# Exploring mutations in a nanobody against a DUF4440 domain-containing protein

The target is a DUF4440 domain-containing protein from Alphaproteobacteria.

Target sequence: MTQSSHLATLSDLNHNYVRSVDQADVKWFDQHLAQDFMNINPDGSRLDRAGFLAQIGRGSVVKEIREHDVKIRLLGDYAVIHARTSYQKPDGTEGAGWYTDDWQLRPEGWRCVSAHVSRS

Starting nanobody, numbered sequentially along the chain: QVQLQESGGGLVQAGGSLRLSCAGSGRTVSFKFMAWFRQAPGKEREFVSSIKMSDGSAVYRDSVKGRFTIARDNAANAVYLQMNSLKPEDTAVYYCAALVKDEWKTYWGQGTQVTVSS

Folding the sequences together gives this model.
Amino acid sequence: MTQSSHLATLSDLNHNYVRSVDQADVKWFDQHLAQDFMNINPDGSRLDRAGFLAQIGRGSVVKEIREHDVKIRLLGDYAVIHARTSYQKPDGTEGAGWYTDDWQLRPEGWRCVSAHVSRS
Amino acid sequence: QVQLQESGGGLVQAGGSLRLSCAGSGRTVSFKFMAWFRQAPGKEREFVSSIKMSDGSAVYRDSVKGRFTIARDNAANAVYLQMNSLKPEDTAVYYCAALVKDEWKTYWGQGTQVTVSS
Repeated sequence: MTQSSHLATLSDLNHNYVRSVDQADVKWFDQHLAQDFMNINPDGSRLDRAGFLAQIGRGSVVKEIREHDVKIRLLGDYAVIHARTSYQKPDGTEGAGWYTDDWQLRPEGWRCVSAHVSRS
Repeated sequence: QVQLQESGGGLVQAGGSLRLSCAGSGRTVSFKFMAWFRQAPGKEREFVSSIKMSDGSAVYRDSVKGRFTIARDNAANAVYLQMNSLKPEDTAVYYCAALVKDEWKTYWGQGTQVTVSS
């Protein structure tokens, strides 16, 4: 795959990640998280792959999650994605956050190996 | 330190039912979630269902909704999976998992084989 093909794939994966959080799409994560995936939640709690999958199907406490200002840094077979999020809080007001996700190209395709999410 | 033991697997014809059990021993920590995963030969382990230990709320992968029911027994430190209307594609080794908040660690059982013949 060329560099521009990888960037297009990663852009699509990034959008689907955000959609899957918003829609509690556990199947998508089962298909795209690496077996050694690690996650840090906005509250600082840490989950491995199984813990993340057990959590994500419960749905997000925030709604209408959208990604903005997406920057994809392609570093060979590794990529880092930075982005800002917007979402609706339970009280109806708008919230914001940031994430950094790490992806690695494996024999089965790109897989997310790390996620770190903050919310303000 | 924590040991999980599954039971209840076996061979069943399509349309049949099985009830899987998983009991923990060892340390008496409160788990955030208990869950079932499954793995068919040559495939990656996949999520089936989880239950939040504090309130009993459950999540299911779409392909098992309406057929499988997860339940908990906090006093027994146990989780169960009632599997109804079984299909050949449900054939797998089923693993119990227990998850502690604030650690990148999942405790796994040894697995129990479920085989669904057509």

None of these nanobodies was made or assayed, so all structures and effects on binding are predictions.

## Trial 1: Ser57 to Trp

Ser57, in the nanobody's CDR2, hydrogen-bonded to the target's Arg58 through both its backbone and its side chain. Replacing it with Trp was predicted to be deleterious, and the starting design was kept. The mutant could not be placed reliably on the target, perhaps because a bulky indole was a poor substitute for a small hydroxyl beside the arginine.

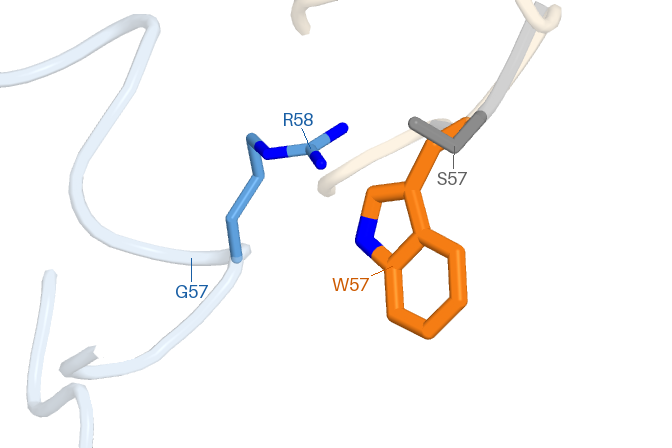
Ser57 to Trp near Gly57 and Arg58 of the target, with the old side chain in gray, the new one in orange and target residues in blue. Throughout, dashed lines are the polar contacts of just the one model drawn; only those that persist from model to model count as bonds in the text.

## Trial 2: Phe33 to Trp

In CDR1, Phe33 rested against Ala54, Gln55 and Arg58 of the target. With Trp here, predicted affinity decreased sharply, and the mutation was dropped. Again no dependable binding arrangement emerged. The larger ring may have been hard to accommodate against this helical surface.

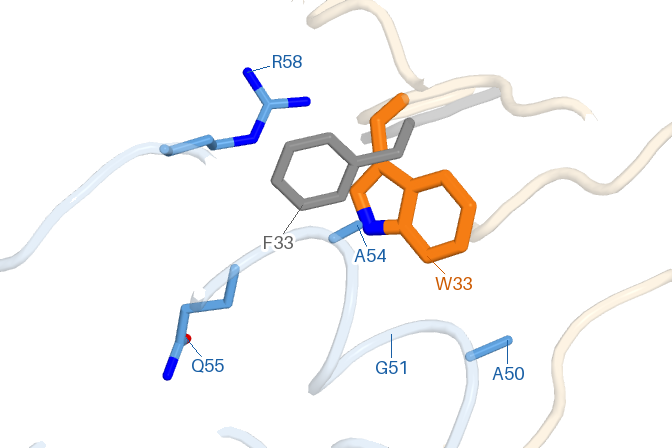
Phe33 to Trp, with target residues Ala50, Gly51, Ala54, Gln55 and Arg58.

## Trial 3: Lys52 to Leu

Lys52 of CDR2 lay against the target's Arg58. Its mutation to Leu was predicted to be neutral and was not adopted. Leu kept that contact, while the nanobody's Ser57 lost its backbone hydrogen bond to Arg58. The lysine's positive charge was apparently dispensable.

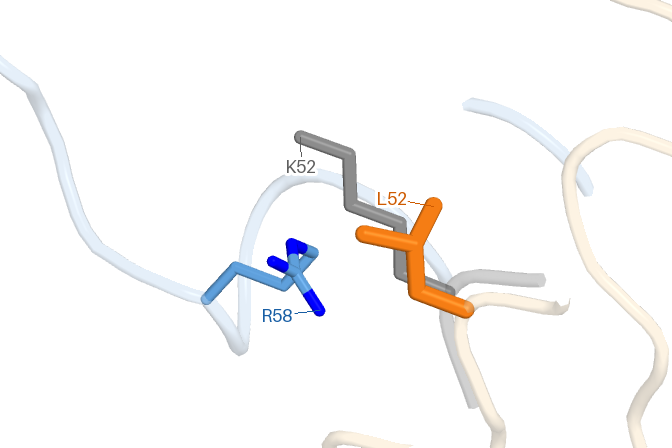
Lys52 to Leu beside the target's Arg58.

## Trial 4: Phe33 to Asp and Lys52 to Ser

This trial changed Phe33 to Asp and Lys52 to Ser. Both original residues touched the target's Arg58, and Phe33 also met its Ala54 and Gln55. Predicted affinity increased, making the double mutant the best design so far.

Asp33 formed a salt bridge with Arg58, which Ser52 only grazed. The nanobody's Ser50 lost its contacts with target Ala54, and its Ser57 lost the backbone hydrogen bond to Arg58. Pairing the arginine with an acid while removing a nearby positive charge plausibly outweighed those losses, though this trial could not separate the two mutations.

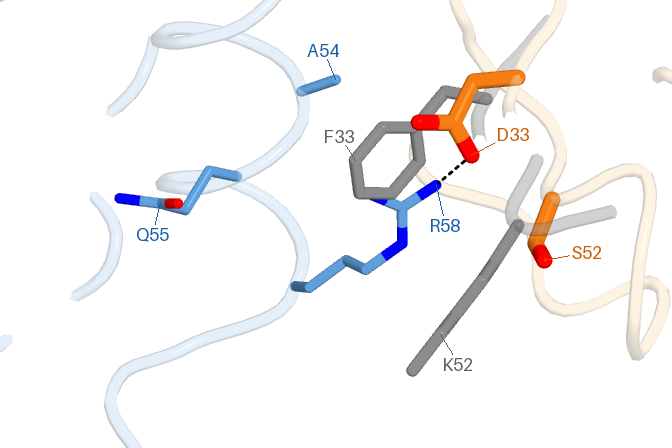
Phe33 to Asp and Lys52 to Ser, with Ala54, Gln55 and Arg58 of the target.

## Trial 5: Phe31 to Thr

Phe31, in CDR1, had no persistent contact with the target. The variant with Thr ranked higher and became the best design so far. Thr31 did not engage the target either, and the only addition was between framework Glu44 and target Gln35. The contacts did not explain the gain.

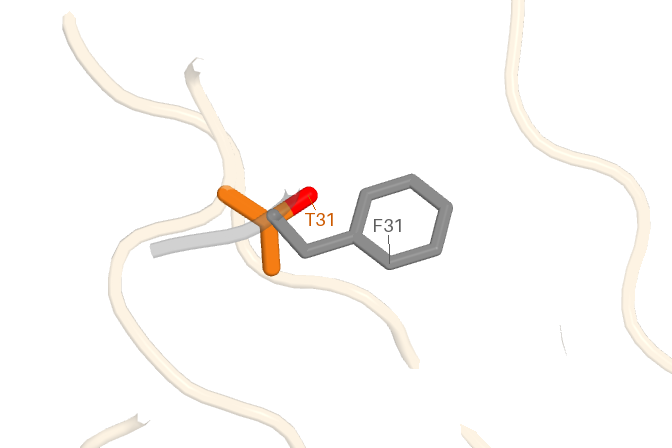
Phe31 to Thr, with no target residue near enough to be drawn.

## Trial 6: Asp33 to Phe

Nanobody Asp33, the salt-bridge partner of the target's Arg58, was changed back to Phe. This was predicted to weaken binding greatly, so Asp stayed.

The ring returned to target Ala54, Gln55 and Arg58, and the nanobody's Asp55 took up a salt bridge with that arginine. Farther away, CDR3 residue Asp102 lost some hydrogen bonding to target Arg46. This single reversal suggested that an acid at position 33 mattered in its own right, and that a bridge from another position could not replace it.

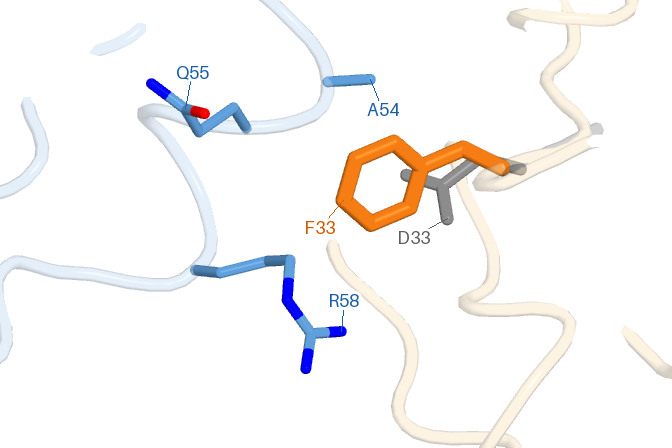
Asp33 to Phe, facing target residues Ala54, Gln55 and Arg58.

## Trial 7: Asp102 to Leu

Asp102 in CDR3 touched the target's Ser45 and hydrogen-bonded to its Arg46, largely through backbone atoms. Leu left predicted affinity about the same and was not kept.

Leu102 retained a backbone hydrogen bond to Arg46, and the nanobody's Lys101 and Trp104 gained bonds to that residue's backbone. Framework Glu46 also came near the similarly charged Asp30 of the target. The loop seemed able to hold this target strand through its main chain without the carboxylate.

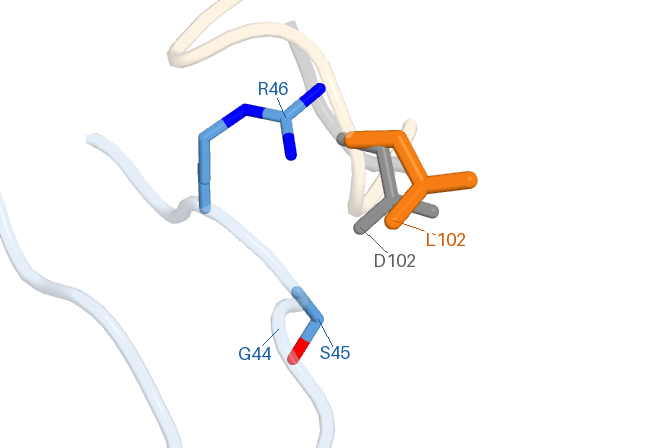
Asp102 to Leu alongside Gly44, Ser45 and Arg46 of the target.

## Trial 8: Asp102 to Asn

The same Asp102, lying along target Ser45 and Arg46, was next changed to Asn. The predicted effect was neutral, and Asp remained. The amide reproduced all of the acid's contacts, further evidence that a negative charge was not needed here.

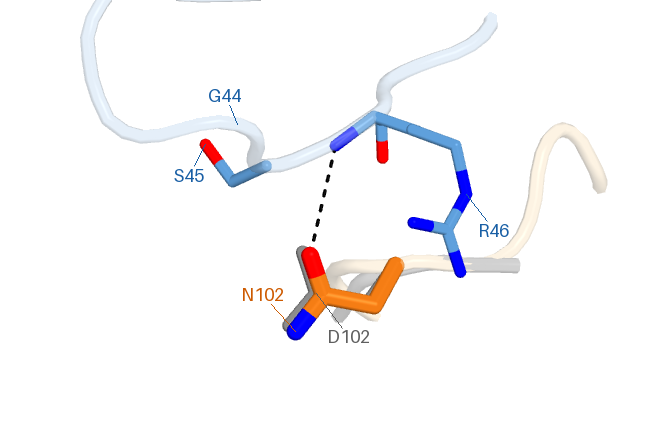
Asp102 to Asn, with target residues Gly44, Ser45 and Arg46.

## Trial 9: Asp33 to Leu and Glu103 to Ser

Asp33, which paired with the target's Arg58, became Leu, while Glu103 in CDR3, which only brushed target Arg46, became Ser. The variant ranked far lower and was set aside.

Leu33 leaned on target Ala54 and Arg58 but could not form a salt bridge, and Ser103 stayed at the margin of the interface. The nanobody's Lys32 and Ser50 gained hydrogen bonds to the target, while its Leu99 and Asp102 lost contacts. The missing bridge was a likely cause, although Ser103 may have contributed.

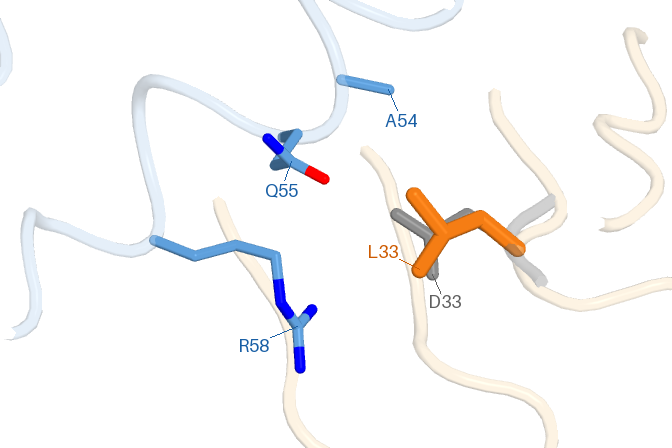
Asp33 to Leu, shown with the target's Ala54, Gln55 and Arg58.

## Trial 10: Asp33 to Thr and Leu99 to Gly

Here Thr replaced Asp33, the partner of target Arg58, and Gly replaced Leu99, a CDR3 residue covering target Ala50 and Gly51. Together they were predicted to be strongly deleterious, and neither was retained. The modelled complex was too uncertain for contacts to be assigned. Losing the charge, losing the hydrophobic side chain, or both could have been responsible.

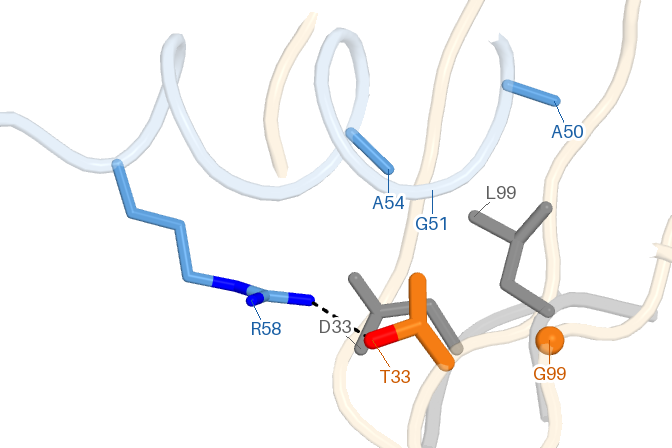
Asp33 to Thr and Leu99 to Gly, with Ala50, Gly51, Ala54 and Arg58 of the target.

## Trial 11: Lys105 to His

Lys105 of CDR3 made only glancing contact with the target's Asp48. Predicted affinity decreased with His, so Lys was kept. His105 was just as peripheral, and framework Glu44 lost its contact with target Gln35. The contacts offered little explanation, though a mostly uncharged histidine may have been less attracted to the nearby acid.

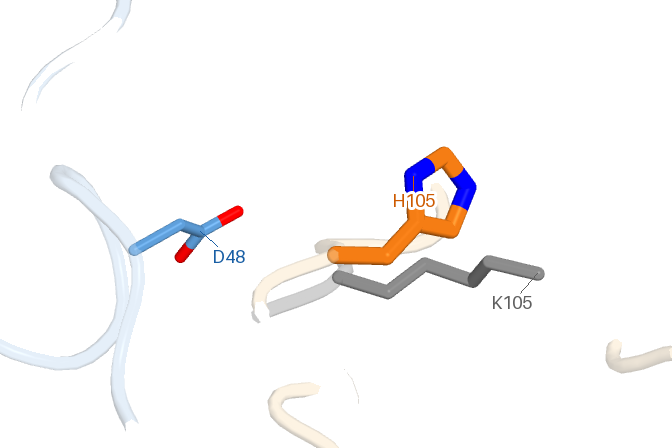
Lys105 to His near the target's Asp48.

## Trial 12: Leu99 to Ile

The nanobody's Leu99, which sat over Ala50 and Gly51 on a target helix, was exchanged for Ile. The mutation was predicted to be beneficial and was carried into the best design so far.

Ile99 covered the same residues, and the nanobody's Trp104 gained contact with target Asp48. Contacts from nanobody Glu44 to target Gln35 and from nanobody Asp102 to target Ser45 were lost. Alanine and glycine leave a flat patch on a helix, and the β-branched side chain may have fitted it better or steadied CDR3.

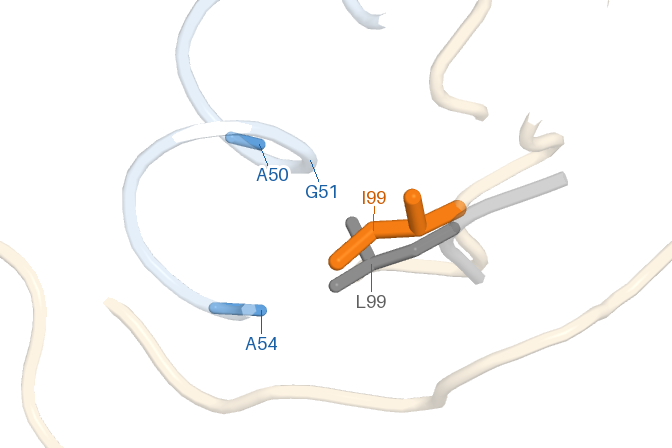
Leu99 to Ile over target residues Ala50, Gly51 and Ala54.

## Trial 13: Asp33 to Tyr and Thr106 to Asn

Asp33, bridged to target Arg58, was mutated to Tyr, and Thr106 to Asn. In CDR3, Thr106 had hydrogen-bonded to the target's Asp48 through backbone and side chain while touching its Ala50. Predicted affinity decreased steeply, and the pair was discarded.

Tyr33 lay on target Ala54, Gln55 and Arg58, much as Phe had. Asn106 kept the side-chain bond to Asp48 but lost the backbone bond and the Ala50 contact, and the nanobody's Trp104 no longer reached Asp48. Either site could have accounted for the drop, which new hydrogen bonds from nanobody Lys32 and Ser50 did not prevent.

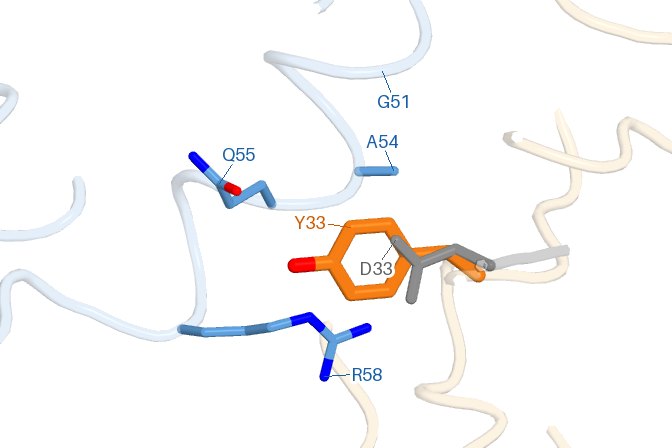
Asp33 to Tyr, with the target's Gly51, Ala54, Gln55 and Arg58.

## Trial 14: Ile99 to Leu and Lys105 to Ser

Ile99, over target Ala50 and Gly51, was returned to Leu, and Lys105, loosely adjoining target Asp48, was changed to Ser. The combination was predicted to weaken binding substantially and was not adopted.

Both new residues touched what their predecessors had, but the nanobody's Trp104 lost its contact with Asp48. Undoing trial 12 probably explained part of the decline, and removing the positive charge at position 105 may have added to it.

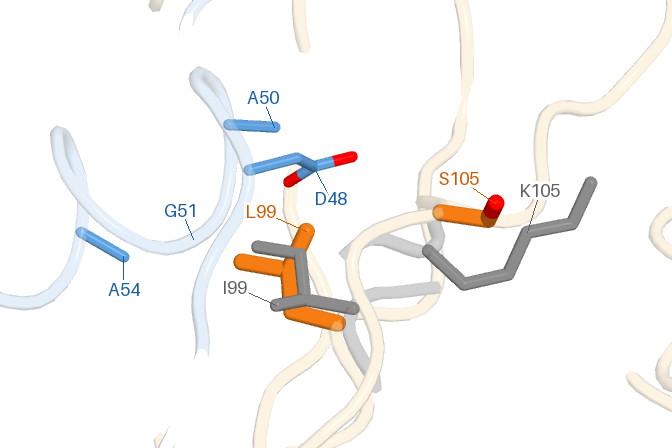
Ile99 to Leu and Lys105 to Ser, with target residues Asp48, Ala50, Gly51 and Ala54.

## Trial 15: Glu103 to Asp

The nanobody's Glu103, only lightly in contact with the target's Arg46, was shortened to Asp. This variant ranked about level with the best design so far, which stood. Asp103 and neighboring Trp104 gained main-chain hydrogen bonds to Arg46, and the nanobody's Asp102 touched target Ser45 again. The added contacts brought no clear predicted benefit.

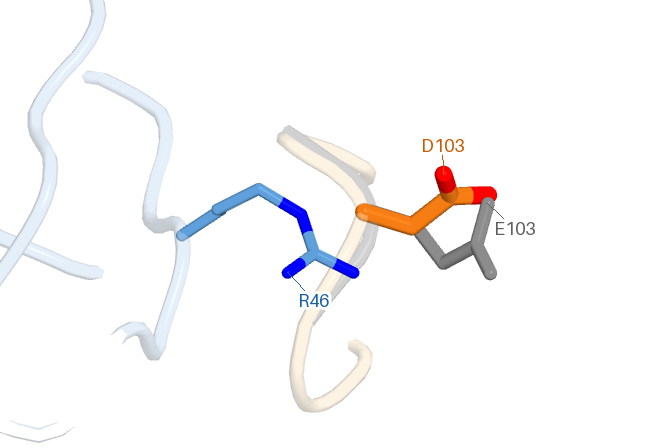
Glu103 to Asp next to Arg46 of the target.

## Trial 16: Asp102 to Ser and Trp104 to Gly

Two CDR3 residues changed, Asp102 to Ser and Trp104 to Gly. Asp102 had bound target Arg46 through its backbone. Trp104 had nestled among the target's Met38, Ile40, Arg46, Leu47 and Asp48 and hydrogen-bonded to the backbone of its Asn39. A large decrease in affinity was predicted, and both original residues stayed.

Ser102 made no lasting contact, and Gly104 only skimmed the surface. Since position 102 had tolerated Leu and Asn, the missing indole was the likelier cause, though neither mutation was tried alone.

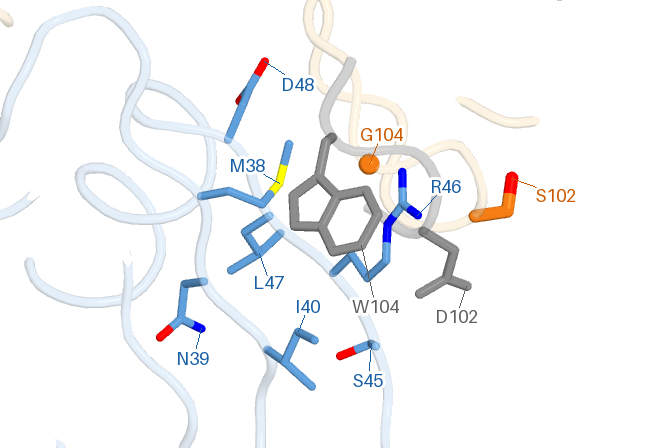
Trp104 to Gly and Asp102 to Ser, with the target's Met38, Asn39, Ile40 and Ser45 through Asp48.

## Trial 17: Asp102 to Glu and Thr106 to Leu

Glu replaced Asp102, whose backbone bonded to target Arg46, and Leu replaced Thr106, which engaged target Asp48 and Ala50. The double mutant ranked much lower and was dropped. No trustworthy model of its complex was obtained. Leu lacks the hydroxyl that bonded to Asp48, a plausible liability, but an effect of Glu102 could not be excluded.

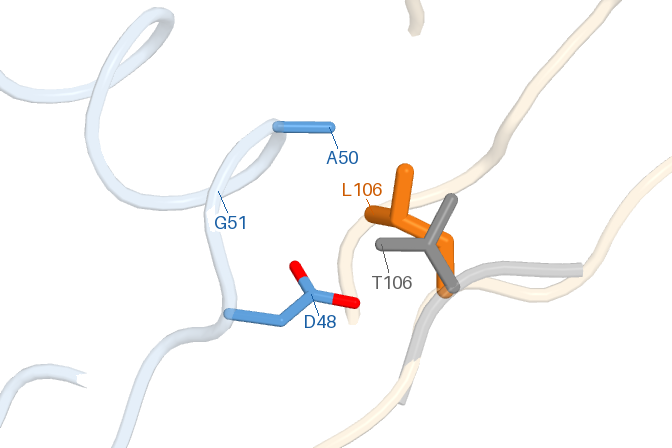
Thr106 to Leu near target residues Asp48, Ala50 and Gly51.

## Trial 18: Trp104 to Met

The nanobody's Trp104, which spanned the target strands carrying Met38 to Ile40 and Arg46 to Asp48, was mutated to Met. This was predicted to be deleterious, and Trp was retained. Met104 still touched target Met38, Arg46 and Leu47, but lost Ile40, Asp48 and the hydrogen bond to Asn39. A slender, flexible side chain probably covered too little of this surface.

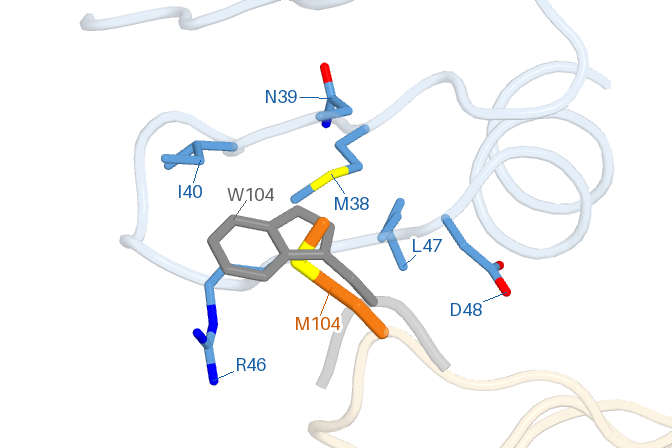
Trp104 to Met among Met38, Asn39, Ile40, Arg46, Leu47 and Asp48 of the target.

## Trial 19: Trp104 to Phe

Trp104, with its broad footprint and its hydrogen bond to target Asn39, was then changed to Phe. Predicted affinity was essentially unchanged, so the best design so far kept Trp. Phe104 lost the hydrogen bond but preserved the other contacts, including those with target Ile40 and Asp48. Aromatic coverage therefore seemed more important than the indole's ability to donate a hydrogen bond.

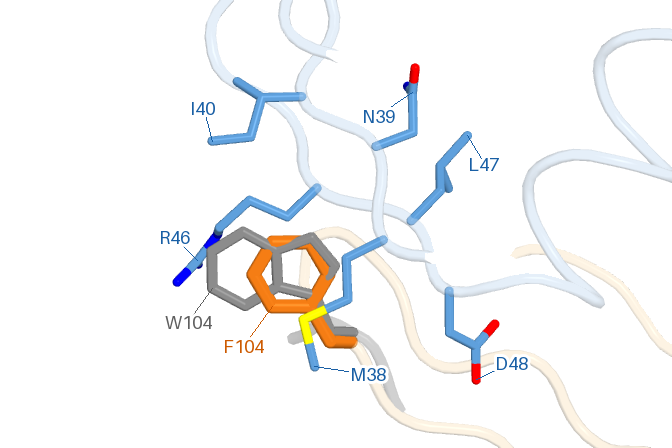
Trp104 to Phe, with target residues Met38, Asn39, Ile40, Arg46, Leu47 and Asp48.

## The final design and what the predictions favor

The best design overall came from trial 12 and carried Phe31 to Thr, Phe33 to Asp, Lys52 to Ser and Leu99 to Ile. It ranked far higher than the starting nanobody, and its interface was predicted with confidence.

Final sequence: QVQLQESGGGLVQAGGSLRLSCAGSGRTVSTKDMAWFRQAPGKEREFVSSISMSDGSAVYRDSVKGRFTIARDNAANAVYLQMNSLKPEDTAVYYCAAIVKDEWKTYWGQGTQVTVSS

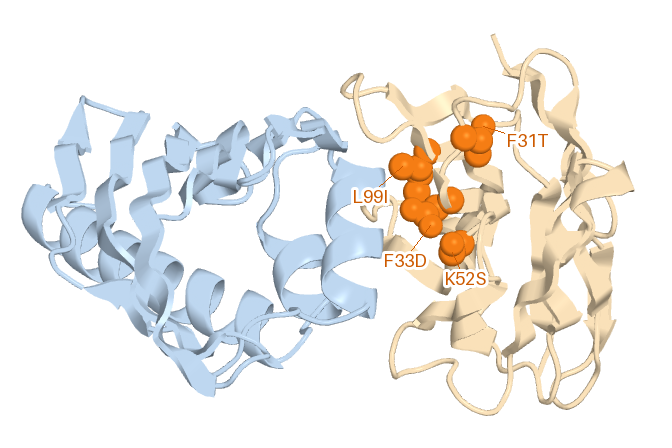
The final complex, with the target in pale blue, the nanobody in pale orange and the side chains that differ from the start as orange spheres.

Along the target's helical surface, the predictions favor Asp at nanobody position 33 to pair with Arg58, and Ile over Leu at position 99 to cover Ala50 and Gly51. They also favor Thr over Phe at nanobody position 31, for reasons the contacts leave open. The nanobody's Phe37, Phe47, Val59 and Trp108 supply further packing, and its Arg61 forms a salt bridge with target Asp30, although none of these was varied.

Along the target's strands, the predictions favor an aromatic ring, Trp or Phe, at nanobody position 104. Position 102 binds target Arg46 mainly through its backbone and accepts Asp, Asn or Leu, while position 103 accepts either acid. Near target Asp48, the nanobody's Lys105 and Thr106 appear worth keeping, though Thr106 was only changed alongside other mutations.

The predictions argue against uncharged residues at nanobody position 33, Trp at 57, His at 105, and a small or slender side chain at 104.